Client: The target is a YecA family protein from Paraglaciecola: MQKFESSTHDSLNSLCESEELSGVLHPYAFIQGIIFAVAAAPEIPMPETWLPWAIKTNNQLTSTEQADNLTDILMKLLQLQLKSMSEEKIHLPIGITFNQDGHKQSSVALWCQGMLFGHSQLESVWQHAWHKMQLSDKEQMQQLQKDLSHCLYMFTTFADIPLAIKQAEERGNDQLFNILPKIFFIVPTNPKNLCRTVWPIGRLFTQSV

The starting minibinder is: MRKLSLEEARKLIVLFLLNEEVRENYEDYVAYLEEMKKNAKTEEDRKDLERIIKRFKRHYKLYREIYEN

Modelled complex:
Amino acid sequence: MQKFESSTHDSLNSLCESEELSGVLHPYAFIQGIIFAVAAAPEIPMPETWLPWAIKTNNQLTSTEQADNLTDILMKLLQLQLKSMSEEKIHLPIGITFNQDGHKQSSVALWCQGMLFGHSQLESVWQHAWHKMQLSDKEQMQQLQKDLSHCLYMFTTFADIPLAIKQAEERGNDQLFNILPKIFFIVPTNPKNLCRTVWPIGRLFTQSV
Amino acid sequence: MRKLSLEEARKLIVLFLLNEEVRENYEDYVAYLEEMKKNAKTEEDRKDLERIIKRFKRHYKLYREIYEN
Repeated sequence: MQKFESSTHDSLNSLCESEELSGVLHPYAFIQGIIFAVAAAPEIPMPETWLPWAIKTNNQLTSTEQADNLTDILMKLLQLQLKSMSEEKIHLPIGITFNQDGHKQSSVALWCQGMLFGHSQLESVWQHAWHKMQLSDKEQMQQLQKDLSHCLYMFTTFADIPLAIKQAEERGNDQLFNILPKIFFIVPTNPKNLCRTVWPIGRLFTQSV
Repeated sequence: MRKLSLEEARKLIVLFLLNEEVRENYEDYVAYLEEMKKNAKTEEDRKDLERIIKRFKRHYKLYREIYEN
């Protein structure tokens, strides 16, 4: 199981690093963030909606073979993500780790950016889900929205650590840079906790539909 | 369903994932591809269609497991 999942992750990374597609596709970690956002959604978007999100703006594939290879890998990765979530084995993908040294090339930052991008593309899906829950249990909806907002704020922080530090300093907090590594390793910011919070919220809506 | 060339049949693998009409008519496309295979004039075409059908069915299985279960 671990070996099979590693092989599929390696296949995506190879496409993203290939000379032919490295300028066309988002980075590996970014695409994995997109896949997480799709898997966590209250309603999983149809493949024709989300599969193109792997391609950078104003780019396109040039052959049927490229499209076949990419879509096959992306669908397999979505299936693996959903299976991992259903088995409560939620982890950041292989090779995605925190690196305080430089957020621009940090795989955690790229993953958070991809997740936030995918989530933003699903705004209408989430709004529809919240509206349906408001009709049945407004208090639970409000608590879940707060939990999701907390998770998204943490993803936003790790997606652009220099900006987060600058904004904290503008509010009078000049210590954020020194505490981020501690937040990431302790709780709730380690990789497992970031993933575990968002998935249960999305699954509540999928099961109730 | 209109006649498909071998090249068009090969594109069905990707179109299953990117085109709702292909997904909604899955059984019709499978039946058409199987008939193309039966009528293939060369062993090369027959093997190509065998591969196409296998991948098309695999995409259907993945889609069903994700979206219909």

Consultant: All structures and binding effects here are computed predictions, untested by experiment.

Client: Up, down, or flat: how does Ser5→Thr + Ile13→Pro affect binding?

Consultant: Up, by prediction, so this becomes the reference, the design to build on. Binder position 5 stays off the target, and position 13 only grazes target Asp68 either way. Binder Arg55 and His59 gain packing against target Asp72, which may help, but neither edit can be credited alone.

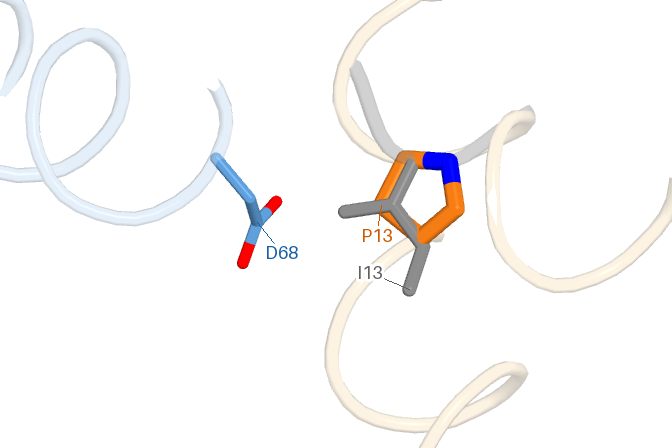
Ile13→Pro beside target Asp68, with the old side chain gray, the new one orange and the target blue. The close-ups each come from a single predicted structure, whose polar contacts are dashed; a bond that most other predictions lack is treated as absent in the text.

Client: How does predicted affinity change with Tyr32→Val + Lys61→Glu + Glu68→Val?

Consultant: It holds about steady, and the reference stays. None of these positions has a lasting target contact before or after, which may explain the tolerance.

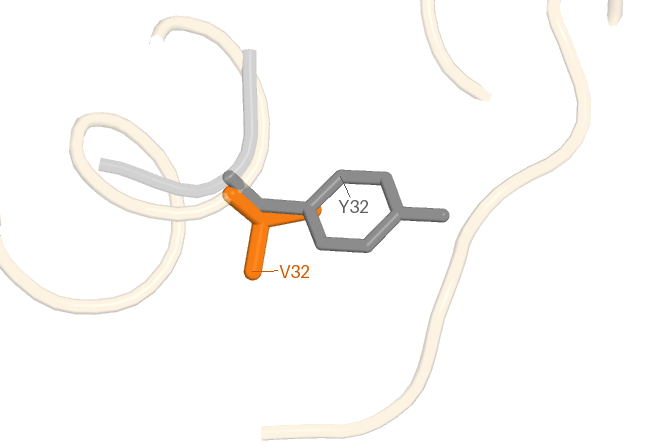
Tyr32→Val, with no target residue close enough to draw.

Client: Is Leu17→Met + Tyr63→Leu worse at binding than the reference?

Consultant: Yes, it's predicted to be worse. In the binder's first helix, Met17 keeps leucine's contacts with target Thr71 and Met75 and adds Pro47. In its third, Leu63 keeps target Pro47 but loses Met46. Hydrogen bonds from binder His59 to target Asp72 and binder Tyr67 to target Trp50 also disappear, so the losses may outweigh the added packing.

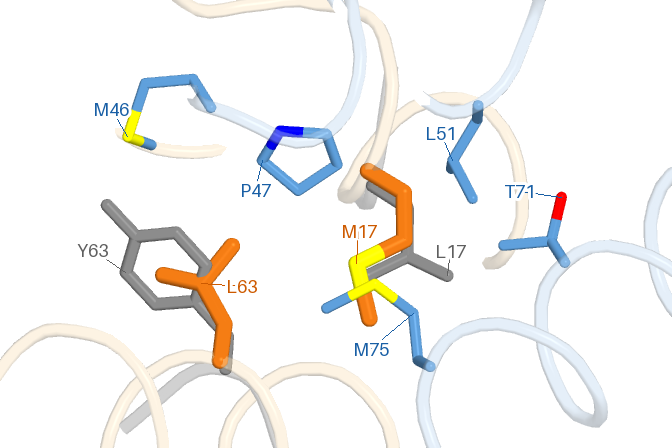
Leu17→Met + Tyr63→Leu among target Met46, Pro47, Leu51, Thr71 and Met75.

Client: Would Leu17→Phe + Arg55→Glu + Leu62→Phe hurt how the binder sticks?

Consultant: Yes, it's predicted to hurt badly. Binder Arg55, in the third helix, forms salt bridges with target Asp68 and Asp72; glutamate instead puts a negative charge near Asp72. That repulsion is a plausible cause, though both phenylalanines also alter the packing.

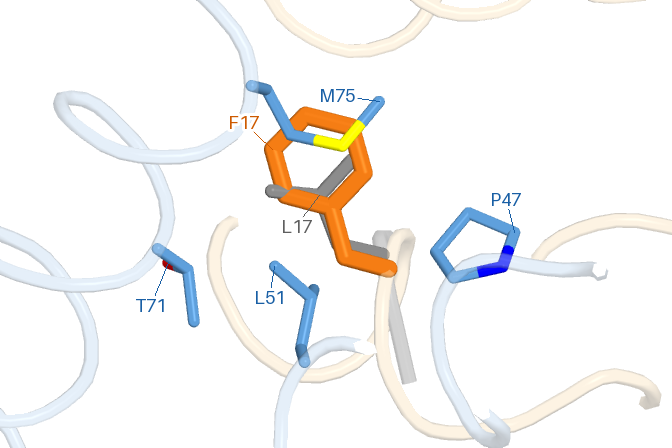
Leu17→Phe among target Pro47, Leu51, Thr71 and Met75.

Client: Does Arg55→Gly + Leu62→Lys retain less affinity than the reference?

Consultant: Yes, it's modelled to retain less. Glycine gives up all of binder Arg55's contacts. Binder Lys62 still lies against target Lys76 and adds a salt bridge to Asp72, apparently without making up the difference.

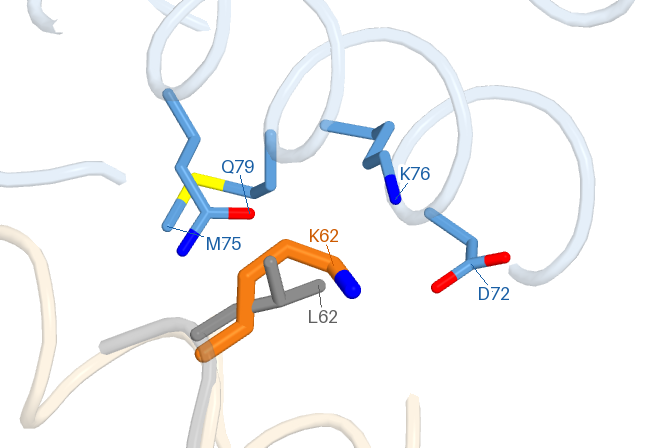
Leu62→Lys near target Asp72, Met75, Lys76 and Gln79.

Client: Would Lys11→Glu + His59→Gln make the binder better?

Consultant: Probably not; predicted binding is worse. Binder Glu11 settles against target Thr64, which lysine only brushes. Binder Gln59, however, loses histidine's hydrogen bond and packing with target Asp72, suggesting that polarity alone isn't enough there.

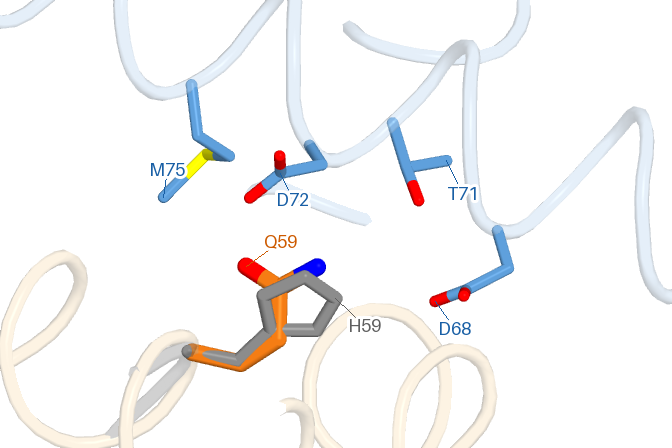
His59→Gln near target Asp68, Thr71, Asp72 and Met75.

Client: Up, down, or flat for Leu17→Lys + Leu18→Val + Tyr67→Phe?

Consultant: Sharply down, by prediction. The variant can't be placed reliably on the target, so only the old contacts offer clues. Binder Lys17 brings charge to a site facing target Thr71 and Met75, and binder Val18 shortens a side chain that meets target Leu51. Binder Phe67 lacks the hydroxyl available for tyrosine's hydrogen bonds to target Trp50 and the Pro45 backbone. Any of these could matter.

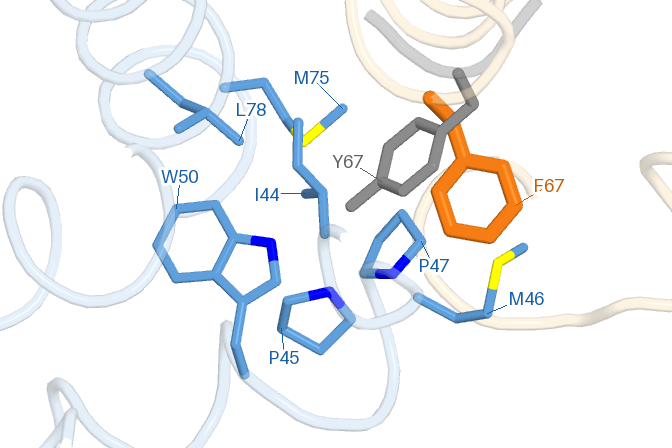
Tyr67→Phe, overlaid on the reference pose, near target Ile44, Pro45, Met46, Pro47 and Trp50.

Client: Describe the change in predicted affinity from Lys11→Ser + Leu62→Asp.

Consultant: Predicted affinity falls. Binder position 11 only skims target Thr64 either way. Binder Asp62 loses leucine's packing against target Lys76 and sits near Asp72, where like charges probably repel. Binder His59 also shifts its hydrogen bond from target Asp72 to Asp68.

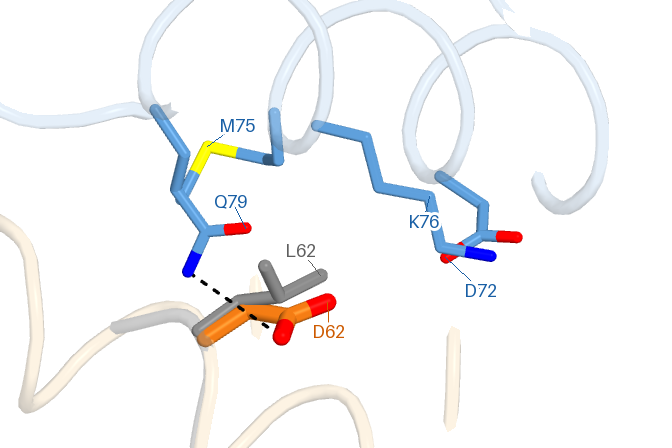
Leu62→Asp near target Asp72, Met75, Lys76 and Gln79.

Client: Does Leu18→Phe + Tyr63→Phe + Asn69→Leu bind worse than the reference?

Consultant: No, they're predicted to be comparable, so the reference stands. Binder Phe18 keeps target Glu48 and Leu51 and adds Pro52. Binder Phe63 still covers target Met46 and Pro47, suggesting that the hydroxyl is dispensable here. Binder position 69 stays clear of the interface.

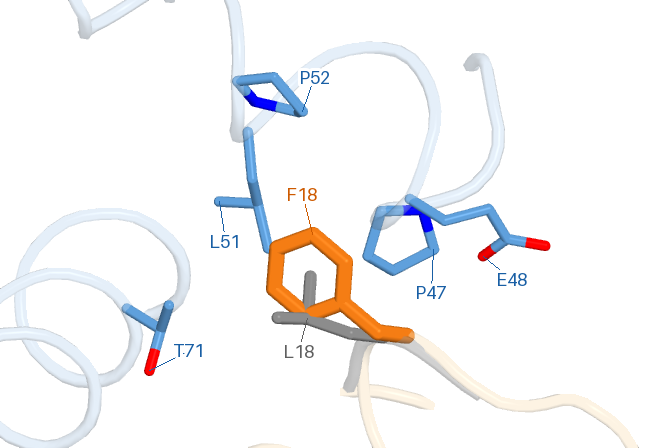
Leu18→Phe near target Glu48, Leu51 and Pro52.

Client: Would Arg55→Tyr + Tyr63→Val hurt binding?

Consultant: Yes, a large loss is predicted. Binder Tyr55 rests against target Asp68 but can't replace arginine's salt bridges. Binder Val63 loses target Met46 and scarcely reaches Pro47, while binder Tyr67 loses its hydrogen bond to target Trp50. Lost charge pairing and lost packing probably both contribute.

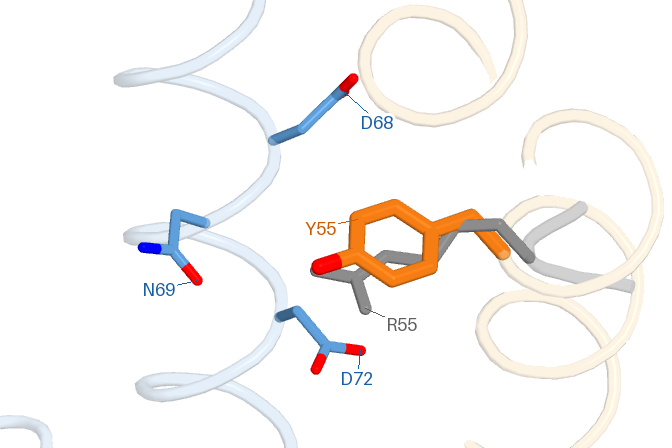
Arg55→Tyr beside target Asp68, Asn69 and Asp72.

Client: Does Ala31→Lys + His59→Phe retain less affinity?

Consultant: Yes, it's expected to retain less. Binder position 31 has no stable target contact either way. Binder Phe59 lies against target Asp68 and Asp72 but can't make histidine's hydrogen bond, and binder Arg55 loses its salt bridge to target Asp72. A nonpolar ring seems ill suited to this acidic patch.

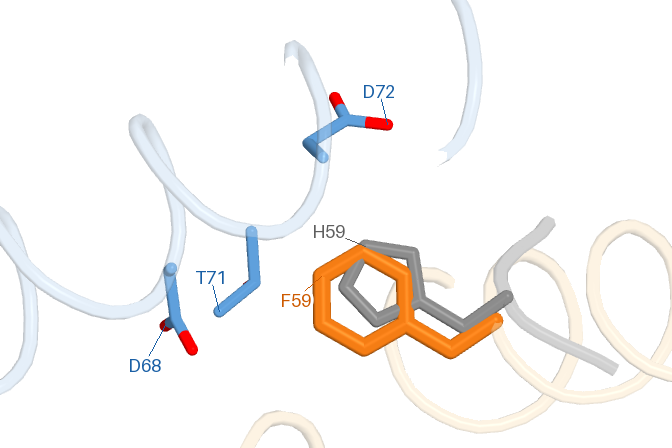
His59→Phe beside target Asp68, Thr71 and Asp72.

Client: Would Tyr29→Asp + Tyr32→Val + Asp48→Glu make the binder better?

Consultant: Probably, yes: predicted binding improves, and these edits carry forward into the new reference. Binder positions 29 and 32, in the second helix, and 48, in the third, make no lasting target contact before or after. The contacts don't explain this step.

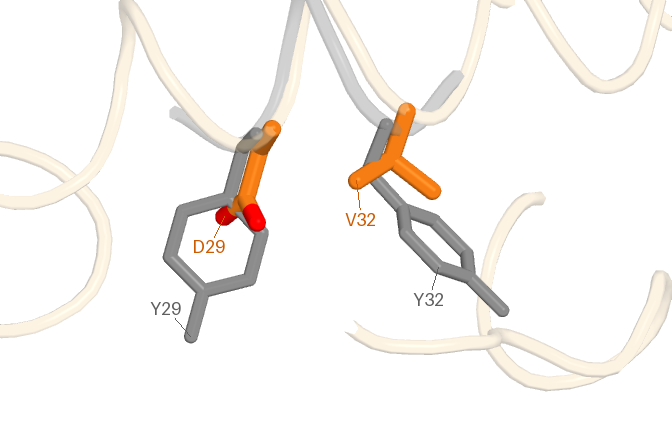
Tyr29→Asp + Tyr32→Val, with no target residue near enough to show.

Client: Is binding up, down, or flat with Leu18→Val + Arg55→Asn?

Consultant: Far down, in the prediction. Binder Val18 meets target Glu48 instead of the hydrophobic Leu51. Binder Asn55 offers target Asp68 a hydrogen bond in place of a salt bridge and no longer reaches Asp72. Both replacements may be too short, and asparagine also lacks the charge.

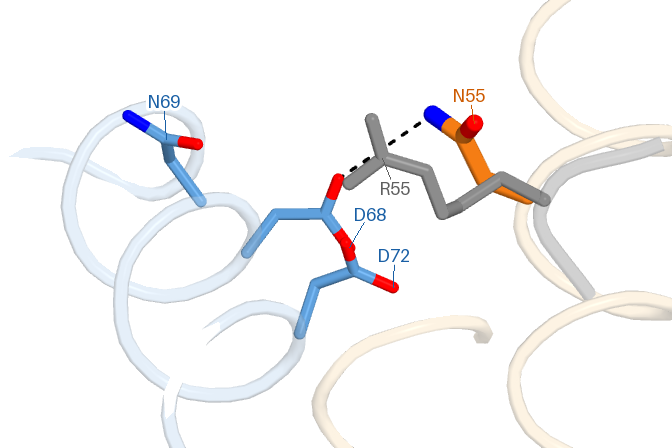
Arg55→Asn beside target Asp68, Asn69 and Asp72.

Client: What happens to predicted affinity with Val14→Met + Leu62→Arg + Tyr63→Trp?

Consultant: It falls steeply. Binder Arg62 gains a salt bridge to target Asp72 and a hydrogen bond to Gln79. Yet binder Arg55, Arg58 and His59 all lose some contact with that aspartate, so the newcomer may be competing with them. Binder Met14 also loses target Thr71, and binder Trp63 loses target Met46 despite its larger ring system.

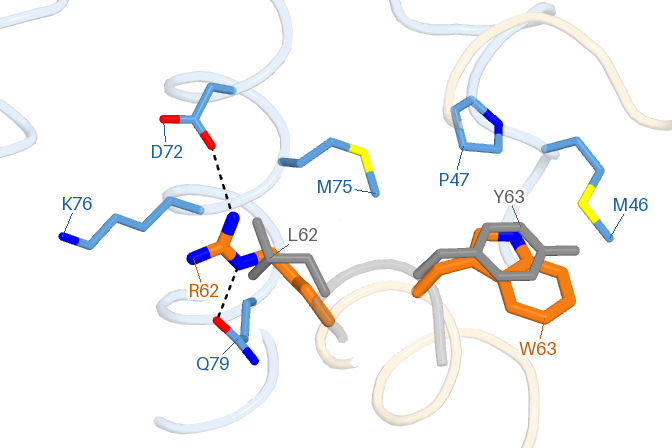
Leu62→Arg + Tyr63→Trp among target Met46, Pro47, Asp72, Met75, Lys76 and Gln79.

Client: Is Leu18→Ala + Arg58→Ala worse at binding than the reference?

Consultant: Yes, far worse, as modelled. Binder Ala18 can't reach target Leu51, and binder Ala58 loses arginine's packing and salt bridge with target Asp72. Other contacts persist, which points to these local losses, though this step can't separate them.

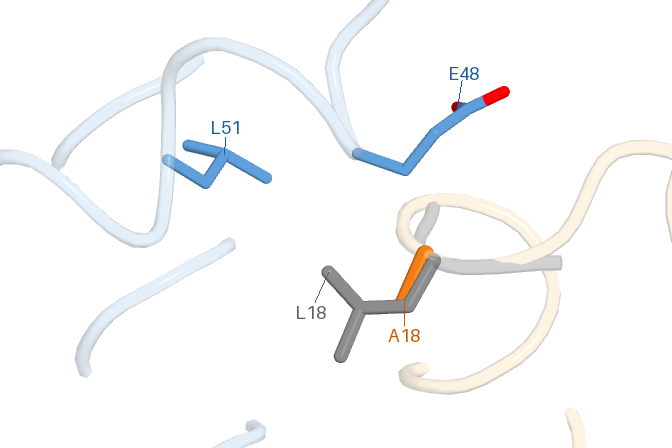
Leu18→Ala near target Glu48 and Leu51.

Client: Would Pro13→Lys + Leu18→Arg + His59→Arg hurt how it sticks?

Consultant: Yes, it's predicted to hurt greatly. Binder Lys13 gains a salt bridge to target Asp68, and binder Arg59 pairs with target Asp68 and Asp72. But binder Arg18 loses target Leu51, and binder Arg55 and Arg58 stop packing against target Asp72. Extra salt bridges apparently don't compensate for the disturbed fit.

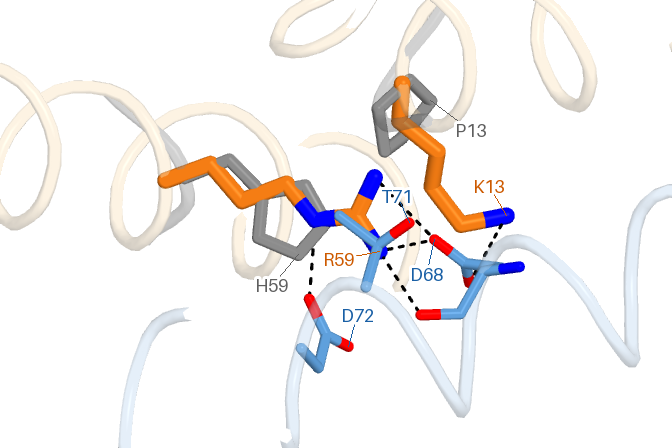
His59→Arg + Pro13→Lys near target Asp68, Thr71 and Asp72.

Client: Does Arg23→Gln + Glu65→Lys retain less affinity than the reference?

Consultant: Yes, much less, by prediction. In the binder's second helix, Gln23 reduces a salt bridge with target Glu48 to a hydrogen bond. Binder Lys65 touches target Gln79 but loses glutamate's hydrogen bond to it. Either polar pairing, or both, may be important.

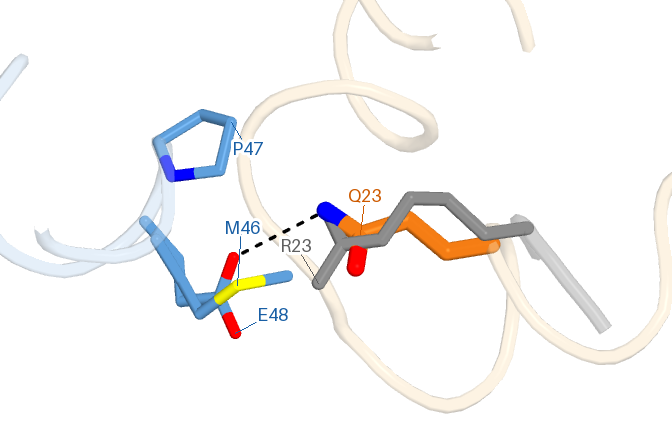
Arg23→Gln near target Met46, Pro47 and Glu48.

Client: Would Arg55→Lys + Arg58→Lys + His59→Tyr improve the binder?

Consultant: Probably not; predicted binding is far worse. The lysines keep the salt bridges to target Asp68 and Asp72 but lose the arginines' packing against Asp72. Binder Tyr59 hydrogen-bonds to target Asp68 instead of Asp72. Shape therefore seems to matter here alongside charge.

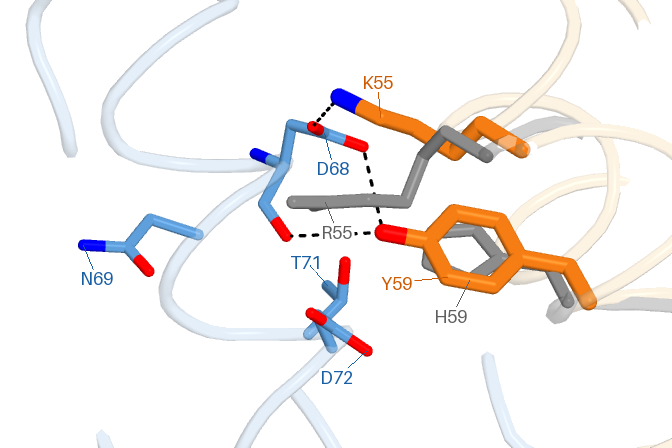
His59→Tyr + Arg55→Lys near target Asp68, Asn69, Thr71 and Asp72.

Client: Which design comes out best overall?

Consultant: The one carrying Ser5→Thr + Ile13→Pro + Tyr29→Asp + Tyr32→Val + Asp48→Glu, predicted to bind far better than the start: MRKLTLEEARKLPVLFLLNEEVRENYEDDVAVLEEMKKNAKTEEDRKELERIIKRFKRHYKLYREIYEN

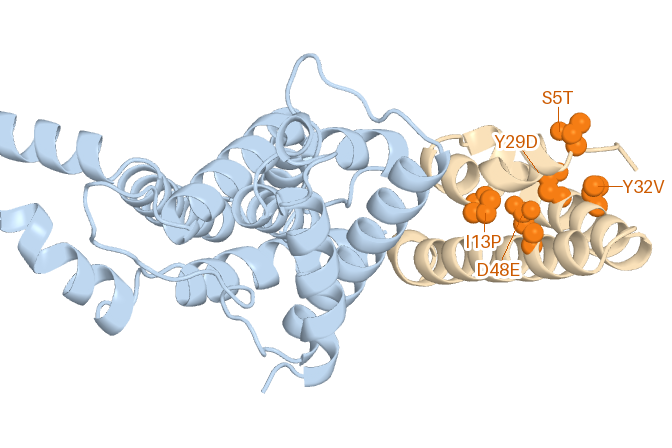
The final complex, with the target pale blue, the binder pale orange and side chains changed from the start as orange spheres.

Client: What does this target want from a binder?

Consultant: The predictions favor keeping the starting interface residues, since the gains come from edits at its edge or away from it. Every step combines edits, so individual preferences are inferences.

For target Asp68 and Asp72, they favor binder arginines at 55 and 58, which supply both charge and packing, and a hydrogen-bonding histidine at 59. Binder Arg23 pairs with target Glu48, and binder Glu65 with target Gln79.

Hydrophobic packing comes from binder Val14, Leu17, Leu62 and Ile66, with leucine or phenylalanine at 18 to reach target Leu51. Along the target stretch from Ile44 to Pro47, the predictions favor tyrosine or phenylalanine at binder position 63 and a hydrogen-bonding tyrosine at 67.

They disfavor acidic residues at binder positions 55 and 62, small or charged ones at 18, and replacements at 63 that lose target Met46. They also argue against adding positive charges that displace existing contacts with target Asp72.